An arginine, the first of two in a row on a helix, marks the site considered here on the Replication protein A 14 kDa subunit A of Arabidopsis thaliana. The binder is an antibody Fv, and each candidate is made by editing the current lead, the best design so far. All structures and binding effects are inferred by computation rather than observed.

Target sequence: MDTSSPSAFVNGALLRRFIGQKVRTVIQVTGSEIGSVVGKSTDDLQIVVRGSSPPSPLTTYLEVIGIAESDNAIRAETWTNFGNTFDTQNYNELCKLANGEFKHLFI

Starting design: VH: QVQLVQSGAEVKKPGASVKVSCKGSGYTSTHNFMHWVRQAPGQRLEWIGEILISEGITRYNQKFKGRVTLTVDISASTAYMELSSLRSEDTAVYYCARDERRLLAMLIWGQGTLVTVSS VL: DVVMTQSPLSLPVTPGEPASISCRSSQSLPPIRARLGFNWYLQKPGQSPQLLIYGVSNRFSGVPDRFSGSGSGTDFTLKISRVEAEDVGVYYCMQNGLDQVTFGQGTKVEIK

Binder residues carry the prefix HC (heavy chain) or LC (light chain), and numbering is sequential along each chain rather than by an antibody scheme. The starting design has no reliably predicted placement on the target.

## Candidate 1: HC E55F and LC G37L

In the presence of HC E55F and LC G37L, predicted binding appears enhanced. The Fv now adopts a defined pose, with HC F55 in CDR-H2 lying against target N92 and K96, while LC L37 in CDR-L1 makes no stable contact. A ring plausibly suits the aliphatic stem of the lysine, but this comparison cannot separate the edits. Both are carried forward.

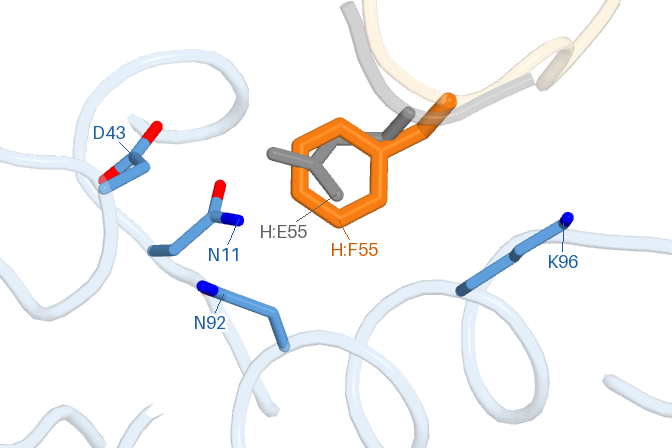
HC E55F is shown with the old side chain in gray, the new one in orange, and target N11, D43, N92 and K96 in blue. Dashes in these pictures mark polar contacts in a single prediction; only those that persist from model to model count as bonds in the text.

## Candidate 2: HC F33Y

Taken alone, the HC F33Y variant is predicted to bind about as tightly as the current lead. Either ring at this CDR-H1 position rests on target R16 and R17. Tyrosine adds a hydrogen bond to the backbone of target A13, which may only repay the cost of desolvating its hydroxyl. Phenylalanine stays.

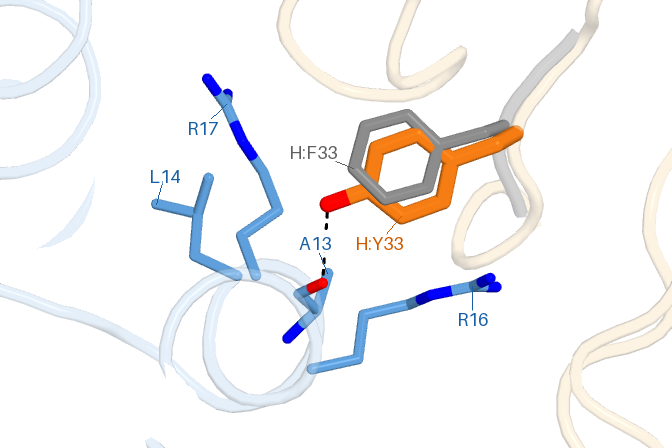
HC F33Y is shown beside target A13, L14, R16 and R17.

## Candidate 3: HC F55E

HC F55E, applied to the current lead, probably yields a looser binder in the prediction. The restored glutamate touches target K96 but not N92, and HC L52 leaves target A13, although CDR-H3 gains contacts with target R16 and D71. This reversion tentatively credits phenylalanine with some of the first gain, and it is not kept.

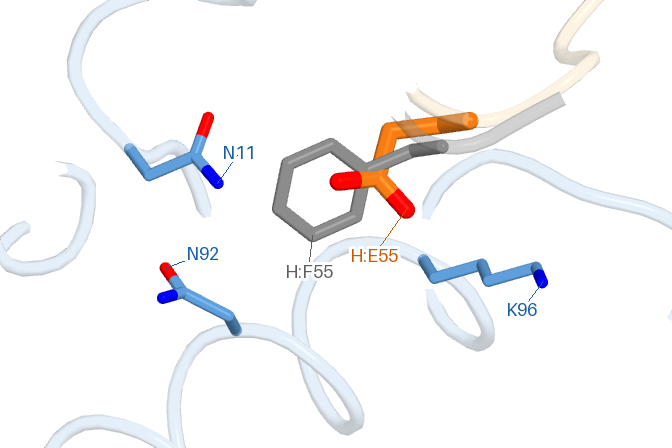
HC F55E is shown with target N11, N92 and K96.

## Candidate 4: HC I57V

The HC I57V variant is essentially no different from the current lead in computed binding. Although one carbon smaller, valine at this CDR-H2 position still reaches target L14, K96 and N99. Contacts gained and lost elsewhere seem to balance, and isoleucine is retained.

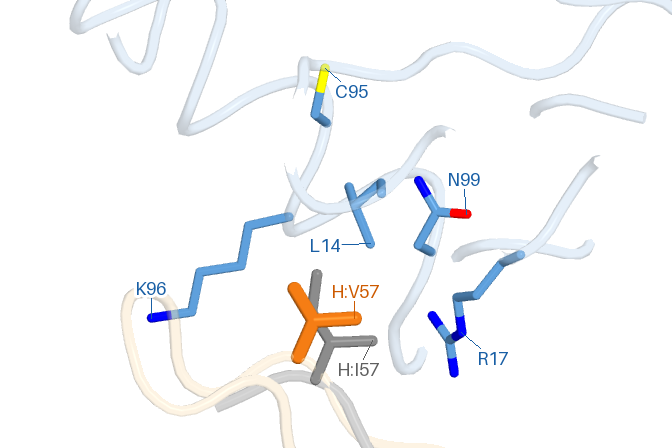
HC I57V is shown among target L14, R17, C95, K96 and N99.

## Candidate 5: HC I57S

HC I57S renders the modelled binder neither more nor less potent at binding. Serine gives up the packing against target L14, K96 and N99, but forms hydrogen bonds to target R17 and the N99 backbone. HC F55 meanwhile picks up target L14 and C95, so polar bonds and the nearby ring may compensate. The current lead stands.

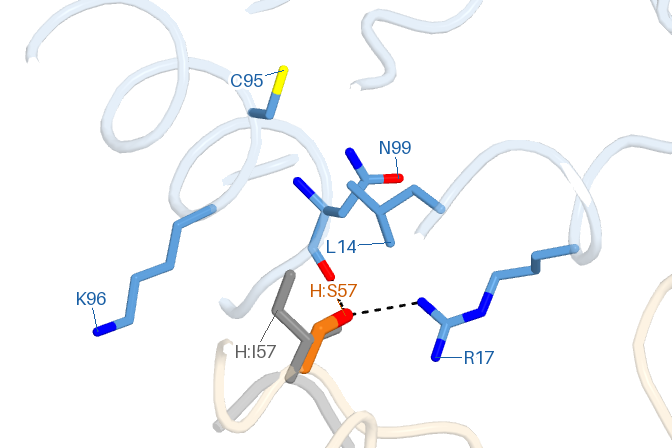
HC I57S is shown among target L14, R17, C95, K96 and N99.

## Candidate 6: LC R33T

In the presence of LC R33T, predicted binding appears greatly diminished. The arginine, in CDR-L1, donates a hydrogen bond to the backbone of target I19, and with threonine the Fv has no dependable pose. A short, branched side chain presumably cannot span that distance. The edit is discarded.

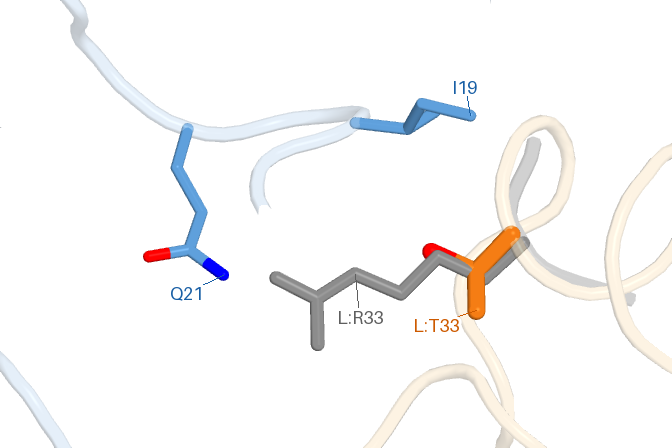
LC R33T is shown with target I19 and Q21.

## Candidate 7: LC N96D

Taken alone, the LC N96D variant is expected to bind far more tightly than the current lead. The CDR-L3 asparagine only grazes target R16, and aspartate makes no persistent contact here either, although its charge may attract that arginine. Elsewhere, LC R33 gains a hydrogen bond to the target R17 backbone, LC P30 meets target G20, and HC F55 meets target D43. The edit is carried forward.

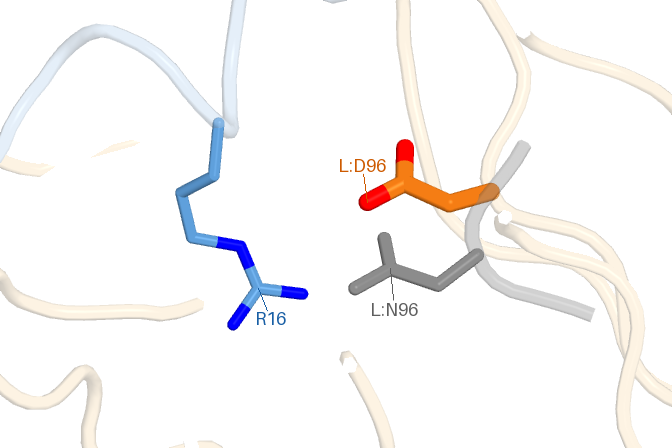
LC N96D is shown beside target R16.

## Candidate 8: HC F55E

HC F55E, applied in this new background, yields a binder predicted to match the current lead. Packing against target D43, N92 and K96 gives way to a glutamate near the like-charged target E93. These contacts do not explain the tolerance; perhaps LC D96 makes the pose less dependent on the ring. Phenylalanine remains.

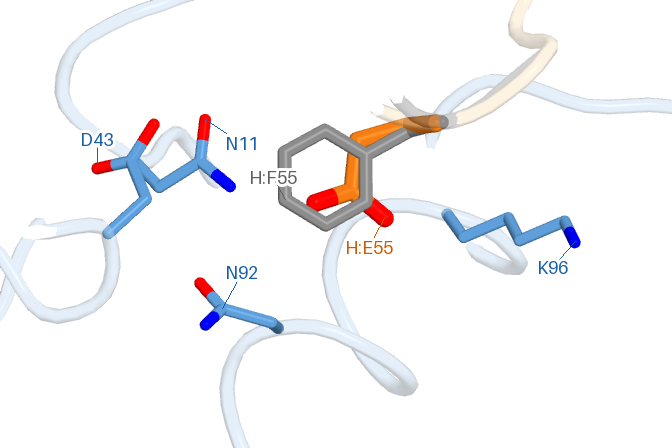
HC F55E is shown with target N11, D43, N92 and K96.

## Candidate 9: HC R102K

The HC R102K variant is much the same as the current lead in predicted binding. Neither side chain at this CDR-H3 position holds a lasting contact, and the positive charge is conserved, which probably accounts for the indifference. The edit is not adopted.

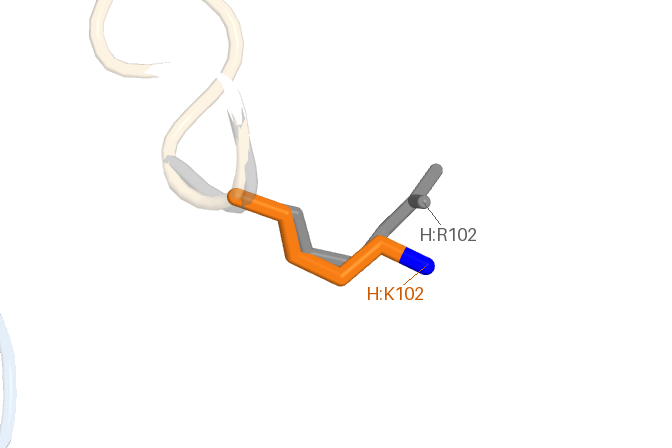
HC R102K is shown with no target residue close enough to draw.

## Candidate 10: HC F55N and LC R33V

Together, HC F55N and LC R33V render the binder far less potent in computed binding. They remove the ring lying on target D43, N92 and K96 and the arginine bonded to the backbone of target R17 and I19, and no reliable pose remains. Earlier candidates make the arginine the likelier cause, but neither edit is isolated. Both are dropped.

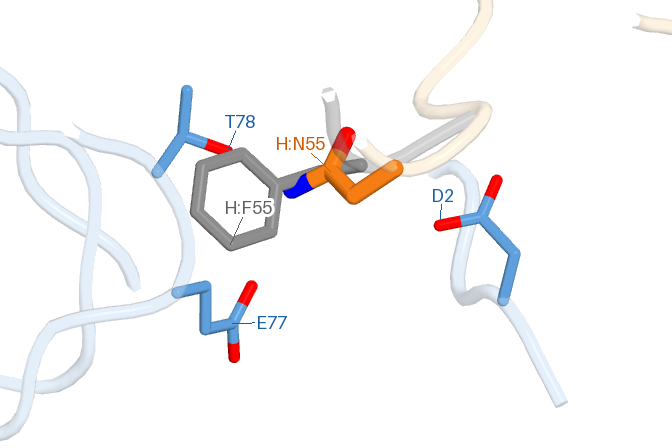
HC F55N is shown with the old binder laid onto the new pose, near target D2, E77 and T78.

## Candidate 11: HC H31F and HC D99W

In the presence of HC H31F and HC D99W, modelled binding appears sharply diminished. HC H31 in CDR-H1 sits against target A13 and L45 and hydrogen-bonds to the D43 backbone, while HC D99 in CDR-H3 forms a salt bridge with target R16. The bulkier aromatics cannot reproduce that polar chemistry, and the pose becomes uncertain. Either edit could be responsible, and neither is kept.

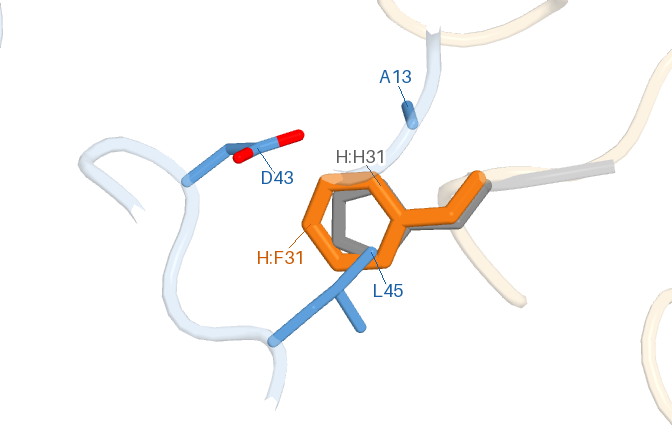
HC H31F is shown with target A13, D43 and L45.

## Candidate 12: LC L98H

Taken alone, the LC L98H variant is predicted to bind slightly less tightly than the current lead. Histidine preserves this CDR-L3 position's packing against target Q21 and adds a hydrogen bond to it. However, LC P30 and LC L37 lose target G20 and I19, respectively, which may outweigh the new bond. Leucine stays.

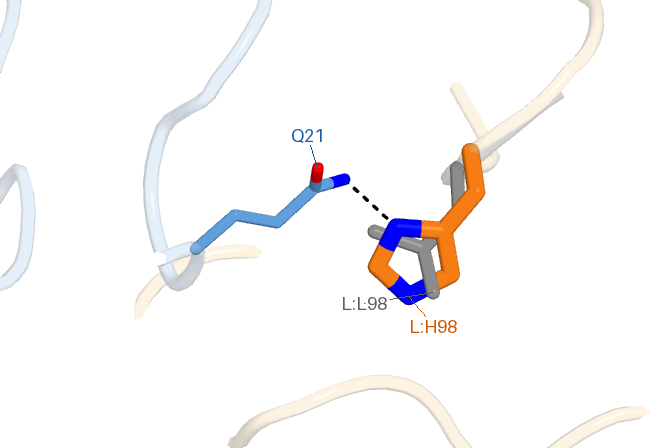
LC L98H is shown beside target Q21.

## Candidate 13: LC L29Q

LC L29Q, applied to the current lead, yields a tighter predicted binder. Neither residue at this CDR-L1 position steadily touches the target. The only new contact, a hydrogen bond from the HC T58 backbone to target R17, lies on the other chain, so the effect is presumably indirect. The edit is carried forward.

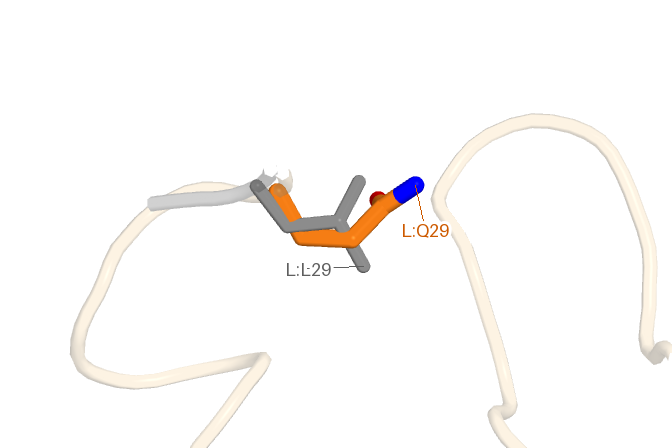
LC L29Q is shown with no target residue within drawing distance.

## Candidate 14: HC R102K

The HC R102K variant is again comparable to the current lead in computed binding. The position still makes no stable contact. HC R101 gains a hydrogen bond to the target G12 backbone, while several contacts lapse, including a salt bridge that LC D96 by now forms with target R16. Arginine is retained.

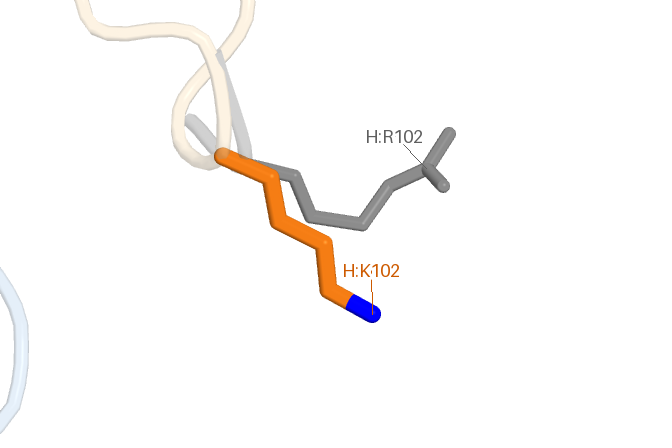
HC R102K is shown without target residues, none being near enough.

## Candidate 15: HC N32D

HC N32D renders the binder slightly more potent in predicted binding. Neither residue at this CDR-H1 position engages the target consistently, so contacts do not explain the gain. Longer-range attraction to target R16 and R17 is one possibility. The edit joins the current lead.

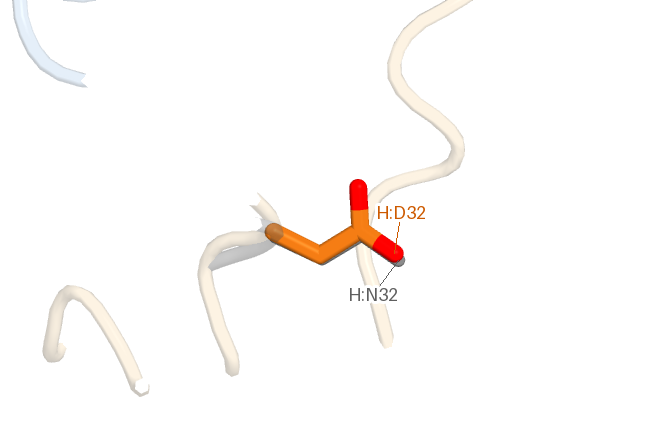
HC N32D is shown with no target residue close enough to draw.

## Candidate 16: HC I57V

In the presence of HC I57V, modelled binding appears unaffected. Valine again keeps the contacts with target L14, K96 and N99, while HC F55 trades target D43 for L14 and C95. The extra carbon of isoleucine seems dispensable, but the current lead is unchanged.

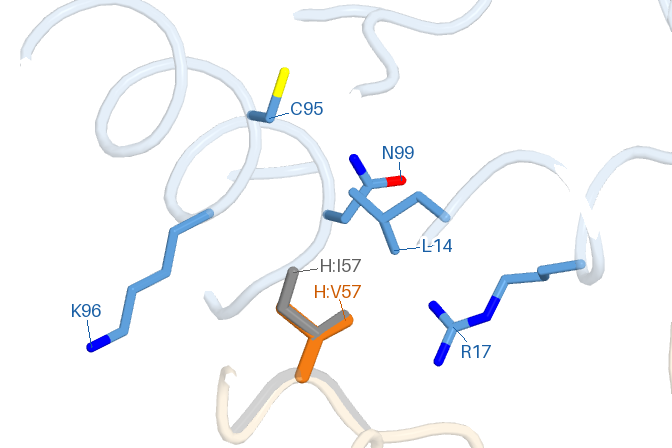
HC I57V is shown with target L14, R17, C95, K96 and N99.

## Candidate 17: HC I57W and HC R101T

The variant combining HC I57W and HC R101T is expected to bind far less tightly than the current lead. Tryptophan retains target L14 and N99 but exchanges K96 for R17. In CDR-H3, threonine touches target D71 and hydrogen-bonds to R16, but lacks the arginine's salt bridge to D71 and its bonds to the backbone of target G12, A13 and D71. Loss of that network, crowding by tryptophan, or both may be responsible. The pair is discarded.

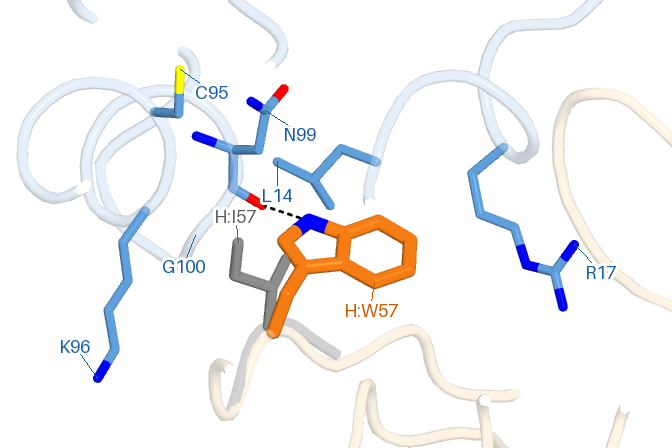
HC I57W is shown among target L14, R17, C95, K96, N99 and G100.

## Candidate 18: HC S54L

HC S54L, applied to the current lead, yields an equivalent binder in the prediction. Serine in CDR-H2 only brushes target A13, and leucine finds no regular partner, so its added hydrophobic surface apparently goes unused. Serine remains.

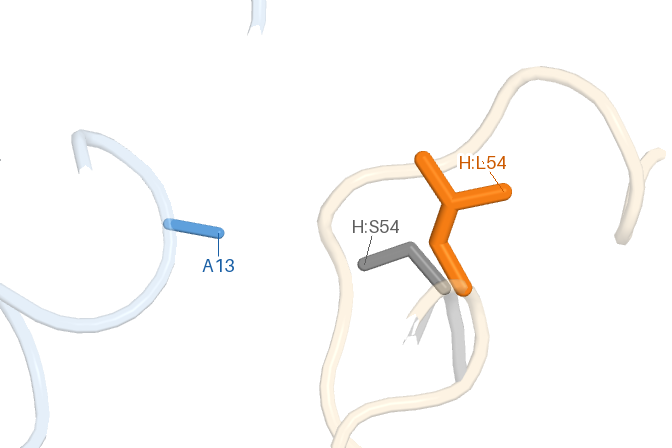
HC S54L is shown beside target A13.

## Candidate 19: LC R33L

The LC R33L variant is predicted to be a far weaker binder than the current lead. Arginine lies against target I19 and bonds to the backbone of target R17 and I19. Leucine offers hydrophobic bulk without side-chain donors, and the pose is no longer well defined. As with threonine, the inference is that reach and hydrogen bonding are needed together. The edit is rejected.

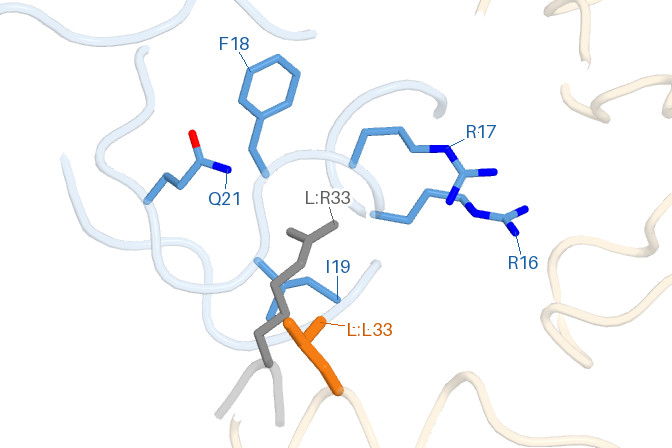
LC R33L is shown with target R16, R17, F18, I19 and Q21.

## The resulting design

The best design overall is candidate 15, carrying HC N32D, HC E55F, LC L29Q, LC G37L and LC N96D. It is predicted to bind far better than the starting design, through a confidently modelled interface.

Final sequence: VH: QVQLVQSGAEVKKPGASVKVSCKGSGYTSTHDFMHWVRQAPGQRLEWIGEILISFGITRYNQKFKGRVTLTVDISASTAYMELSSLRSEDTAVYYCARDERRLLAMLIWGQGTLVTVSS VL: DVVMTQSPLSLPVTPGEPASISCRSSQSQPPIRARLLFNWYLQKPGQSPQLLIYGVSNRFSGVPDRFSGSGSGTDFTLKISRVEAEDVGVYYCMQDGLDQVTFGQGTKVEIK

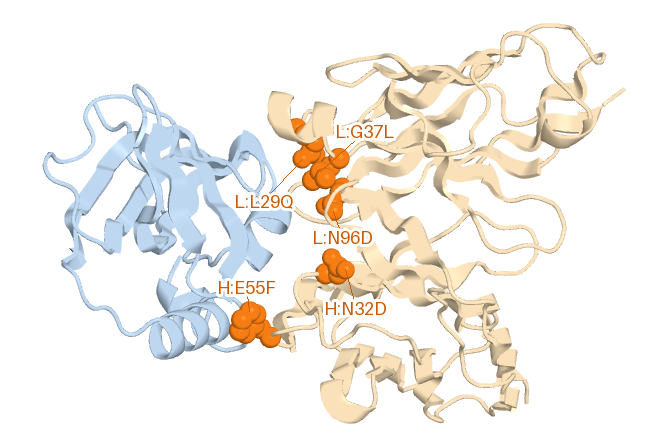
The final complex is shown with the target in pale blue, the binder in pale orange, and side chains that differ from the start as orange spheres.

The predictions favor a binder that surrounds target R16 and R17 with carboxylates. HC D99 and LC D96 pair with the first arginine, HC E50 pairs with the second, and an aromatic ring at HC 33 lies against both. They also favor binder arginines that reach the target backbone: LC R33 at target R17 and I19 and, on less direct evidence, HC R101 at target G12, A13 and D71.

Around this polar core, the models favor moderate packing. Phenylalanine at HC 55 probably helps, though not detectably once LC D96 is present; HC 57 accepts isoleucine, valine or serine; and leucine is slightly preferred to histidine at LC 98. Glutamine at LC 29 and, more modestly, aspartate at HC 32 help without steady contact, whereas an added hydrogen bond need not help at all. The predictions argue most clearly against replacing LC R33, and also against the paired edits that put bulky aromatics at HC 31 and HC 99, or tryptophan at HC 57 with threonine at HC 101.